# Substitutions in a nanobody directed at an Amycolatopsis ACT domain

The edge of a β-strand poses a mixed chemical problem. Its backbone offers hydrogen bonds that demand precise alignment, while its side chains may ask for quite different partners. At this site on an ACT domain-containing protein from an unclassified Amycolatopsis, the strand carries both acidic and hydrophobic residues and lies beside a helix and a loop.

Target sequence: MPDRLSVIVDHTPDVLARVVQLCRGRGYPIEELTFGATDHPAVARLTVVVGEGPRPVGRLALQLDRLVGVQRVVTEPAAELAAV

Starting nanobody: QVQLVESGGGVVQTGDSLMLSCTVSGHTLSNYASGWFRQTPRKQREFVAAIFGEFGVTIYGNSVKGRFTVSRDNAKNMVYLRMNSLKPEDTAVYFCAVSKREGYISIVRLEAYYWGQGTQVTVSS

Predicted starting complex, target first:
């Protein structure tokens, strides 16, 4: 079951690469990415959908939260599992 | 009209290198995802590699990581795939793809892309 993470990041060239490299390096295949601006030009939202990894996704979220340029990480249930 | 035209496919031997090119017309590349999928008769279309977004971050499928390099030339509207250390398992039709939406890539939603006609790569043992 894919997991969804919402990542609030600095709008800089390096942060997207760091997020992608961390997810893949920890064994989480990336299934979807959306990178979008926010109302703050220095801040962007990165939505990552990952496939099954070796550990619960909460561990990945903690690791992402430590990256330079990452401001906040929120894990969500798969969209199909969320209340409609 | 968006058109994607692949070139560079062919028959090679195990261990060889090959470079695929894709010419894109009617679309820009710089804020989109562009890259390559491949398909064999036994499997659905498999993600190979892509270059994503305004900063050009690359993403690779696990089976090709370390061997293939995706790149693009935004000014020439070209997407490339350099394939090194080719194996018989890499035999497939390779399709160029460009995302319809800025800032979006998916390895599962094939309707998210414009597609080329495909180019055959065959790797002999």
């Amino acid at each position: 079951m894919p997991d969804r993470l919402s990542v609030i990041v600095d709008h800089t060239p390096d942060v997207l690469a760091r997020v992608v490299q961390l997810c893949r390096g920890r064994g989480y295949p990336i299934e979807e990415l959306t990178f979008g601006a926010t109302d703050h030009p220095a801040v962007a939202r990165l939505t990552v959908v990952v496939g099954e990894g070796p550990r619960p996704v909460g561990r990945l979220a903690l690791q992402l939260d430590r990256l330079v340029g990452v401001q906040r990480v929120v894990t969500e249930p798969a969209a199909e599992l969320a209340a409609v | 009209q968006v058109q994607l035209v692949e070139s560079g496919g062919g028959v090679v031997q195990t261990g060889d290198s090959l470079m695929l090119s894709c010419t894109v017309s009617g679309h820009t590349l710089s804020n989109y995802a562009s890259g390559w999928f491949r398909q064999t008769p036994r499997k659905q279309r498999e993600f190979v590699a892509a270059i994503f977004g305004e900063f050009g971050v690359t993403i690779y499928g696990n089976s090709v990581k370390g061997r293939f390099t995706v790149s693009r030339d935004n000014a020439k509207n070209m997407v490339y795939l350099r394939m090194n250390s080719l194996k018989p398992e890499d035999t497939a039709v390779y399709f160029c793809a460009v995302s319809k939406r800025e800032g979006y890539i998916s390895i599962v939603r094939l309707e998210a892309y414009y597609w080329g006609q495909g180019t055959q790569v065959t790797v002999s043992s």

Numbering runs sequentially along each chain and follows no antibody scheme. The structures, and the direction of every change in binding, are computed predictions that no measurement has confirmed.

Initially, the binder's CDR3 loop pairs with the target strand through backbone hydrogen bonds to Glu31, Leu33 and Phe35. Its CDR2 loop covers target Leu16 and Ala17 in the helix and His11 to Pro13 in the loop. Each candidate carries substitutions in the binder and is compared with the working design, the best obtained up to that point.

## Glycine 103 to tyrosine, serine 106 to proline

In CDR3, Gly103 forms a backbone hydrogen bond with target Phe35, and Ser106 lies against target Glu32. This candidate ranks lower and is set aside. Tyr103 keeps the bond and adds packing on Phe35, but Pro106 only grazes Glu31 and Glu32, while binder Phe55 loses target Thr12. Proline may strain the paired strand, although a new backbone bond from binder Val108 to Glu31 complicates that reading.

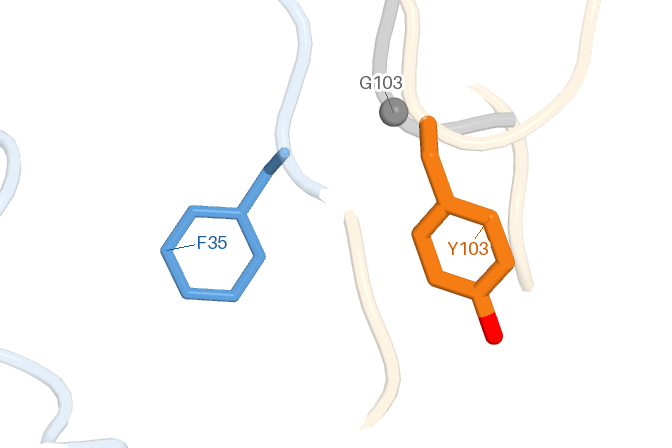
Glycine 103 to tyrosine beside target Phe35, with the old side chain gray, the new one orange and target residues blue. These views use one predicted model apiece and draw its polar contacts as dashes; the discussion ignores those that don't recur across predictions.

## Phenylalanine 55 to leucine, tyrosine 104 to leucine

Phe55 in CDR2 rests on target His11, Thr12 and Pro13, while Tyr104 in CDR3 both packs against and hydrogen-bonds to target Glu32. Replacing the two is predicted to impair binding. The candidate has no reliable placement, so its contacts are unknown, but the loss of two broad aromatic faces is a plausible cause.

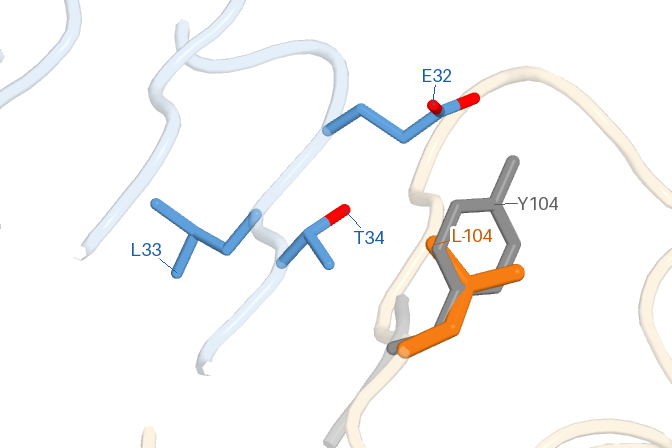
Tyrosine 104 to leucine near target Glu32, Leu33 and Thr34.

## Phenylalanine 52 to leucine, tyrosine 104 to tryptophan

Phe52 in CDR2 sits among target Leu16, Leu33 and Phe35, bridging helix and strand; Tyr104 contacts Glu32. The modelled interface deteriorates sharply, and its geometry becomes uncertain. Leucine may underfill the hydrophobic patch, or tryptophan, bulkier and lacking the hydroxyl, may fit Glu32 poorly.

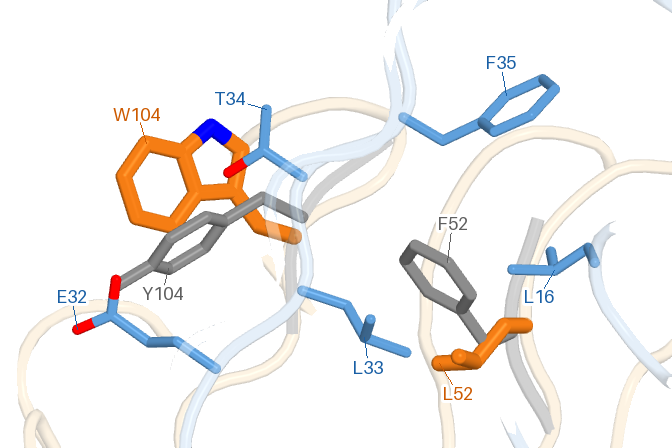
Phenylalanine 52 to leucine and tyrosine 104 to tryptophan, laid onto the earlier pose, with target Leu16 and Glu32 to Phe35.

## Phenylalanine 55 to tryptophan, serine 106 to asparagine

Here the ring on the target's His11 loop and the small side chain against its Glu32 are both enlarged. The pair is predicted to be harmful. No dependable complex emerges, and crowding at either position remains conjecture.

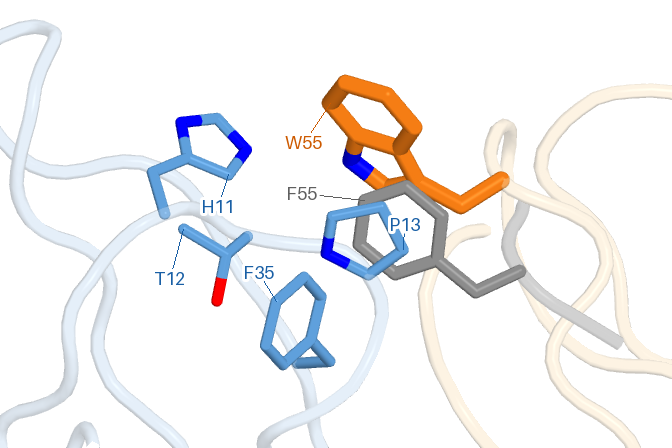
Phenylalanine 55 to tryptophan beside target His11, Thr12, Pro13 and Phe35.

## Glutamate 54 to methionine, glycine 103 to arginine

Glu54 in CDR2 hydrogen-bonds to target His11, and Gly103 pairs with the backbone of Phe35. The substitutions are predicted to diminish binding, leaving the nanobody's position unresolved. Methionine cannot reproduce a carboxylate's hydrogen bond, and arginine brings charge toward a hydrophobic residue; either could contribute.

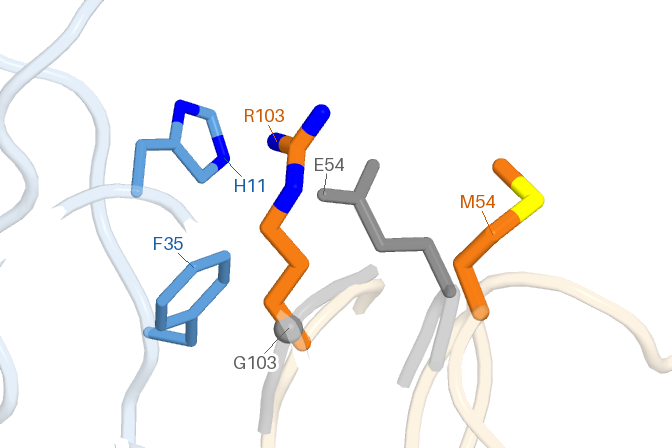
Glycine 103 to arginine and glutamate 54 to methionine, with target Phe35 and His11.

## Valine 57 to proline, isoleucine 105 to valine

Val57 in CDR2 contacts Leu16 and Ala17 of the target helix. Ile105 in CDR3 meets target Leu33 through both its side chain and a backbone hydrogen bond. This candidate ranks far lower and cannot be placed with confidence. Proline may distort CDR2 where it meets the helix, while valine shortens the reach toward Leu33.

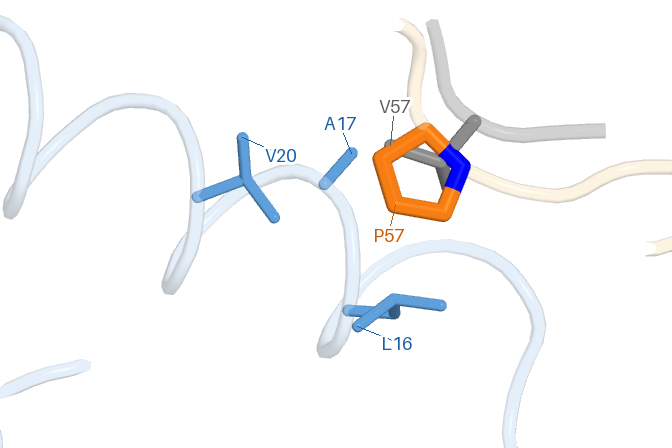
Valine 57 to proline, laid onto the earlier pose, beside target Leu16, Ala17 and Val20.

## Phenylalanine 52 to lysine, glutamate 54 to tyrosine

Both positions lie in CDR2, with Phe52 on the target's hydrophobic patch and Glu54 bonded to its His11. The combination is predicted to impair binding severely. Although no trustworthy structure is available, burying a lysine charge among Leu16, Leu33 and Phe35 should be costly.

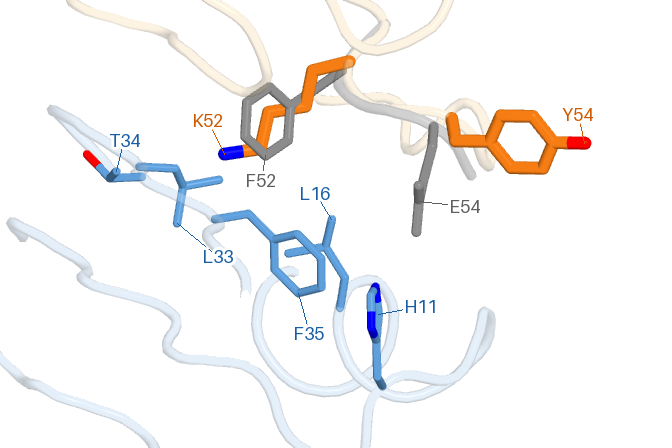
Phenylalanine 52 to lysine and glutamate 54 to tyrosine, laid onto the earlier pose, with target His11, Leu16, Leu33 and Phe35.

## Phenylalanine 52 to valine, arginine 109 to tyrosine

Phe52 spans the target helix and strand, whereas Arg109 in CDR3 leans on target Glu32. The modelled interface deteriorates greatly, with no settled arrangement. Valine is probably too short to span the patch, and tyrosine removes a positive charge near an acidic strand.

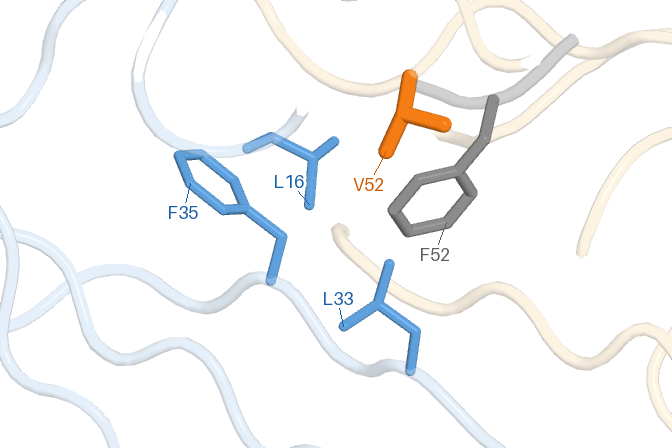
Phenylalanine 52 to valine among target Leu16, Leu33 and Phe35.

## Tyrosine 104 to phenylalanine, serine 106 to isoleucine

Tyr104 and Ser106 both touch target Glu32, the tyrosine also through a hydrogen bond. Together the substitutions are predicted to be very harmful, and the binding mode is left in doubt. Removing both hydroxyls may leave the carboxylate in overly nonpolar surroundings, or the branched isoleucine may simply not fit.

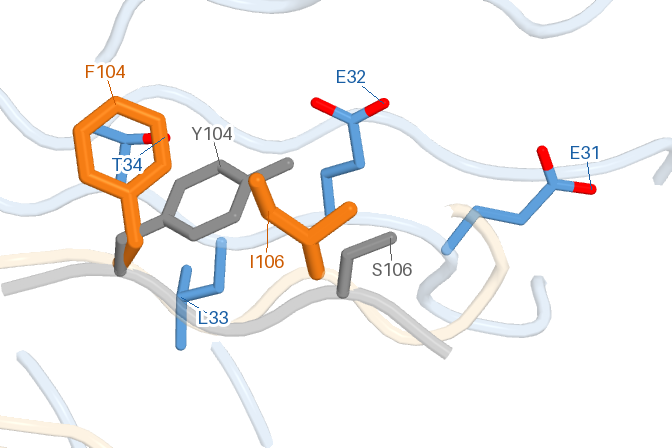
Tyrosine 104 to phenylalanine and serine 106 to isoleucine along target Glu31 to Thr34.

## Phenylalanine 55 to serine, serine 106 to glycine

The residues covering the target's His11 loop and touching its Glu32 both become smaller. This candidate ranks much lower and yields no credible complex. Serine presumably leaves the loop exposed, and glycine may make CDR3 too flexible for strand pairing.

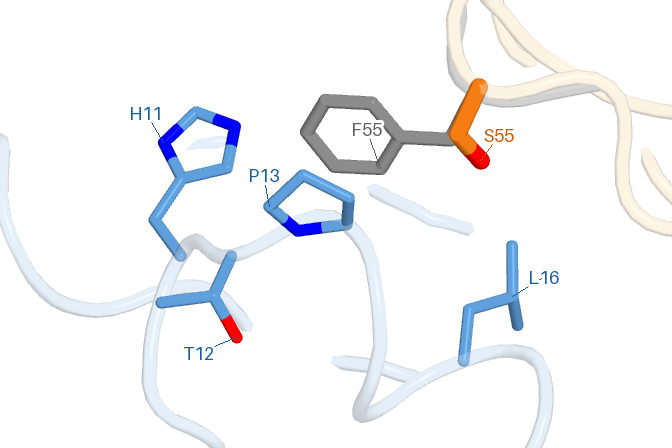
Phenylalanine 55 to serine, laid onto the earlier pose, near target His11, Thr12, Pro13 and Leu16.

## Threonine 58 to aspartate, isoleucine 59 to glycine

In CDR2, Thr58 has no persistent target contact, and Ile59 only brushes target Val20, Arg24 and Leu33. The pair is predicted to diminish binding greatly, with no well-defined orientation. Such light contacts do not explain the result; these residues may instead support the shape of CDR2. The starting nanobody remains the working design.

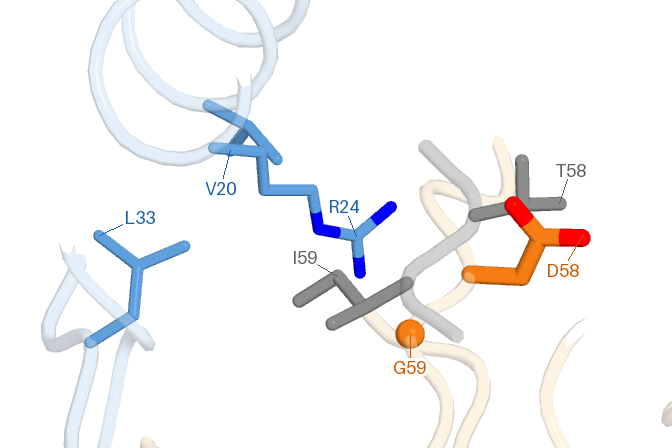
Isoleucine 59 to glycine and threonine 58 to aspartate near target Val20, Arg24 and Leu33.

## Isoleucine 105 to leucine, valine 108 to threonine

Ile105 packs against target Leu33 and bonds to its backbone, while Val108, further along CDR3, skims target Glu31. The modelled interface improves greatly, and both substitutions enter the working design. Leu105 retains the backbone bond without the side-chain packing, and Thr108 has no lasting target contact, so their contacts do not account for the gain. Leucine may let the strand settle differently, or threonine may suit an exposed position.

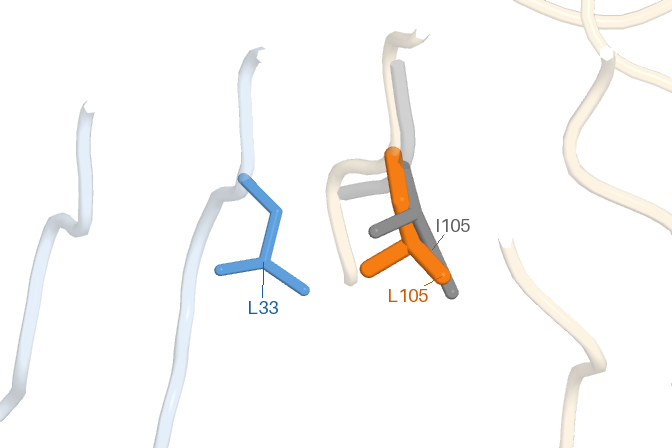
Isoleucine 105 to leucine beside target Leu33.

## Isoleucine 107 to phenylalanine, arginine 109 to tyrosine

In the updated working design, Ile107 of CDR3 packs on target Glu31 and pairs with its backbone, while Arg109 only grazes Glu32. This candidate ranks far lower. Phe107 keeps the bond but loses the packing, Tyr109 makes no steady contact, and binder Val57 leaves target Ala17 and Val20. Although binder Ser106 gains a hydrogen bond to the Glu31 backbone, the larger ring may push the nanobody off the helix.

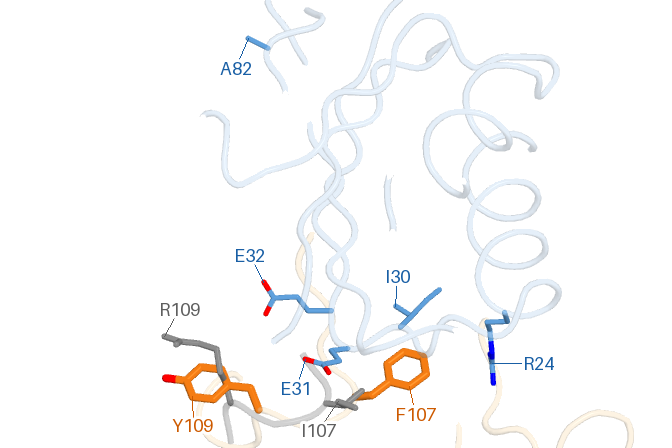
Isoleucine 107 to phenylalanine and arginine 109 to tyrosine, with target Arg24, Ile30, Glu31 and Glu32.

## Glycine 103 to tyrosine, tyrosine 104 to phenylalanine

Gly103 pairs with target Phe35, and Tyr104 packs against and bonds to Glu32. The combination is predicted to be harmless, but brings no clear gain and is not adopted. Tyr103 adds packing on Phe35, Phe104 keeps its packing without the hydrogen bond, and binder Arg109 forms a salt bridge with Glu32. Gains and losses may cancel. Each substitution previously accompanied a change at Ser106, which casts suspicion on that position, although the background has since changed.

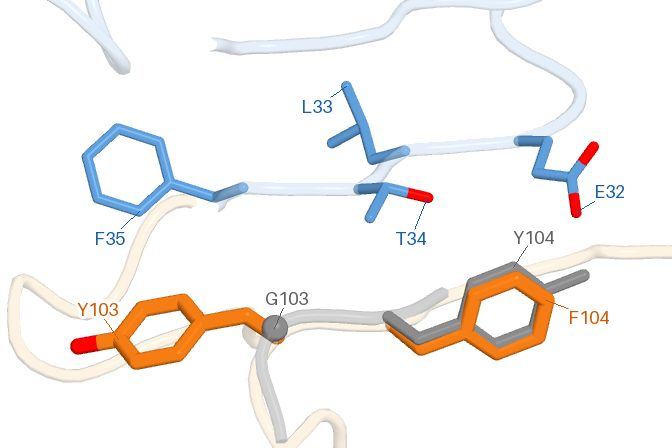
Tyrosine 104 to phenylalanine and glycine 103 to tyrosine along target Glu32 to Phe35.

## Phenylalanine 52 to leucine, phenylalanine 55 to leucine

Phe52 contacts target Leu16, Leu33 and Phe35, and Phe55 covers His11 to Pro13. Exchanging both rings is predicted to impair binding severely, despite new polar contacts elsewhere. Leu55 keeps the loop contacts and also reaches Phe35, but Leu52 retains only Leu33, and binder Val57 loses target Ala17 and Val20. An underfilled patch at position 52 is the likeliest explanation, consistent with the other replacements there.

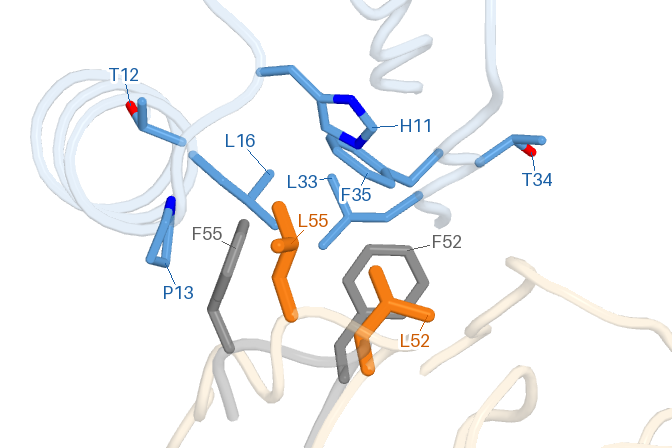
Phenylalanines 52 and 55 to leucine, with target His11 to Pro13, Leu16, Leu33 and Phe35.

## Threonine 58 to asparagine, serine 106 to leucine

Thr58 now lightly touches target Val20, as Ser106 does Glu31 and Glu32. The modelled interface deteriorates markedly. Asn58 makes no consistent contact, and binder Val57 loses Val20. Leu106 packs on Glu32, while binder Tyr104 abandons that residue for target Thr34, suggesting that leucine displaces its aromatic neighbour.

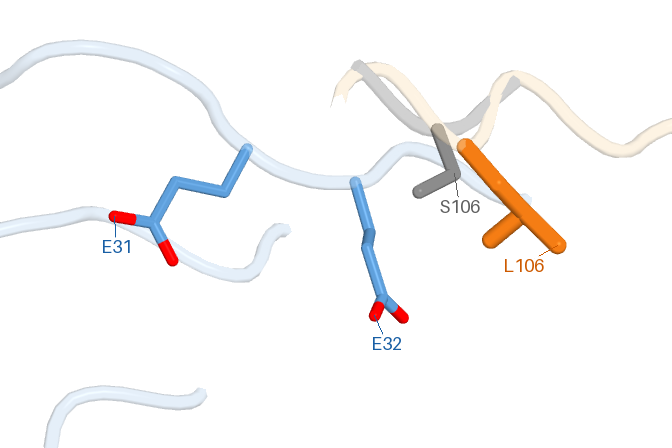
Serine 106 to leucine beside target Glu31 and Glu32.

## Threonine 58 to proline, isoleucine 107 to valine

Thr58 sits at the margin of target Val20, and Ile107 holds Glu31 through packing and backbone pairing. These substitutions are predicted to boost binding, and both join the working design. Pro58 remains marginal, and Val107 preserves both interactions. Binder Ile59 now packs on Val20, while Tyr104 loses its hydrogen bond to Glu32. Proline may stiffen CDR2, or the smaller valine may allow a closer approach to the helix.

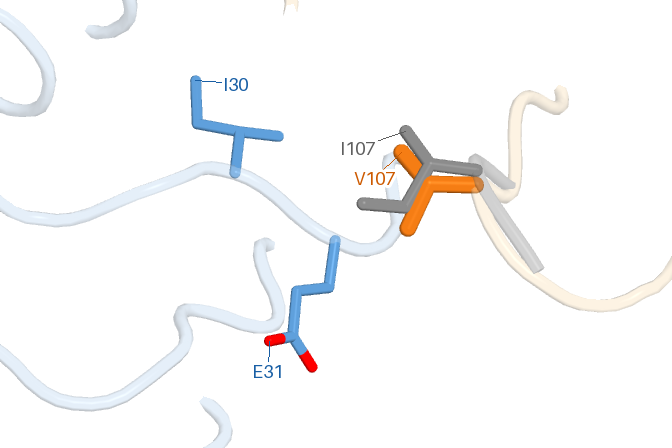
Isoleucine 107 to valine beside target Ile30 and Glu31.

## The resulting design and the demands of the site

The best design carries Pro58, Leu105, Val107 and Thr108. It ranks far higher than the starting nanobody, and its interface is predicted with confidence.

Final sequence: QVQLVESGGGVVQTGDSLMLSCTVSGHTLSNYASGWFRQTPRKQREFVAAIFGEFGVPIYGNSVKGRFTVSRDNAKNMVYLRMNSLKPEDTAVYFCAVSKREGYLSVTRLEAYYWGQGTQVTVSS

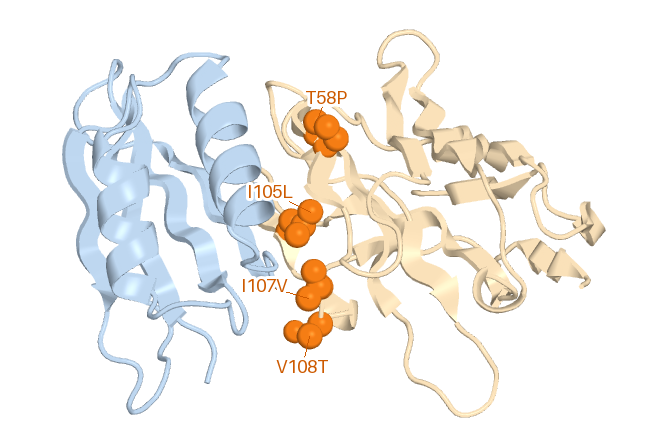
The final complex, with the target pale blue, the binder pale orange and the side chains that differ from the start as orange spheres.

Because substitutions come in pairs, individual preferences remain inferences. The predictions favor a CDR3 whose positions 103, 105 and 107 pair with the backbones of target Phe35, Leu33 and Glu31. Glycine suffices at 103, leucine suits 105, and a compact aliphatic residue suits 107. At 104, a tyrosine or phenylalanine ring against Glu32 appears to matter more than a hydrogen bond.

In CDR2, the predictions favor phenylalanine at 52 among target Leu16, Leu33 and Phe35, and at 55 over the His11 loop. Val57 and Ile59 supply aliphatic cover for the target helix around Val20, with proline accommodated between them.

Every candidate that replaces Phe52, Phe55 or Ser106 ranks lower, as do those that replace Glu54 or Arg109, although neither holds a firm contact in the final model. The changes most clearly disfavored are shrinking or charging position 52, adding bulk at 106 or 107, and pulling CDR2 away from the helix.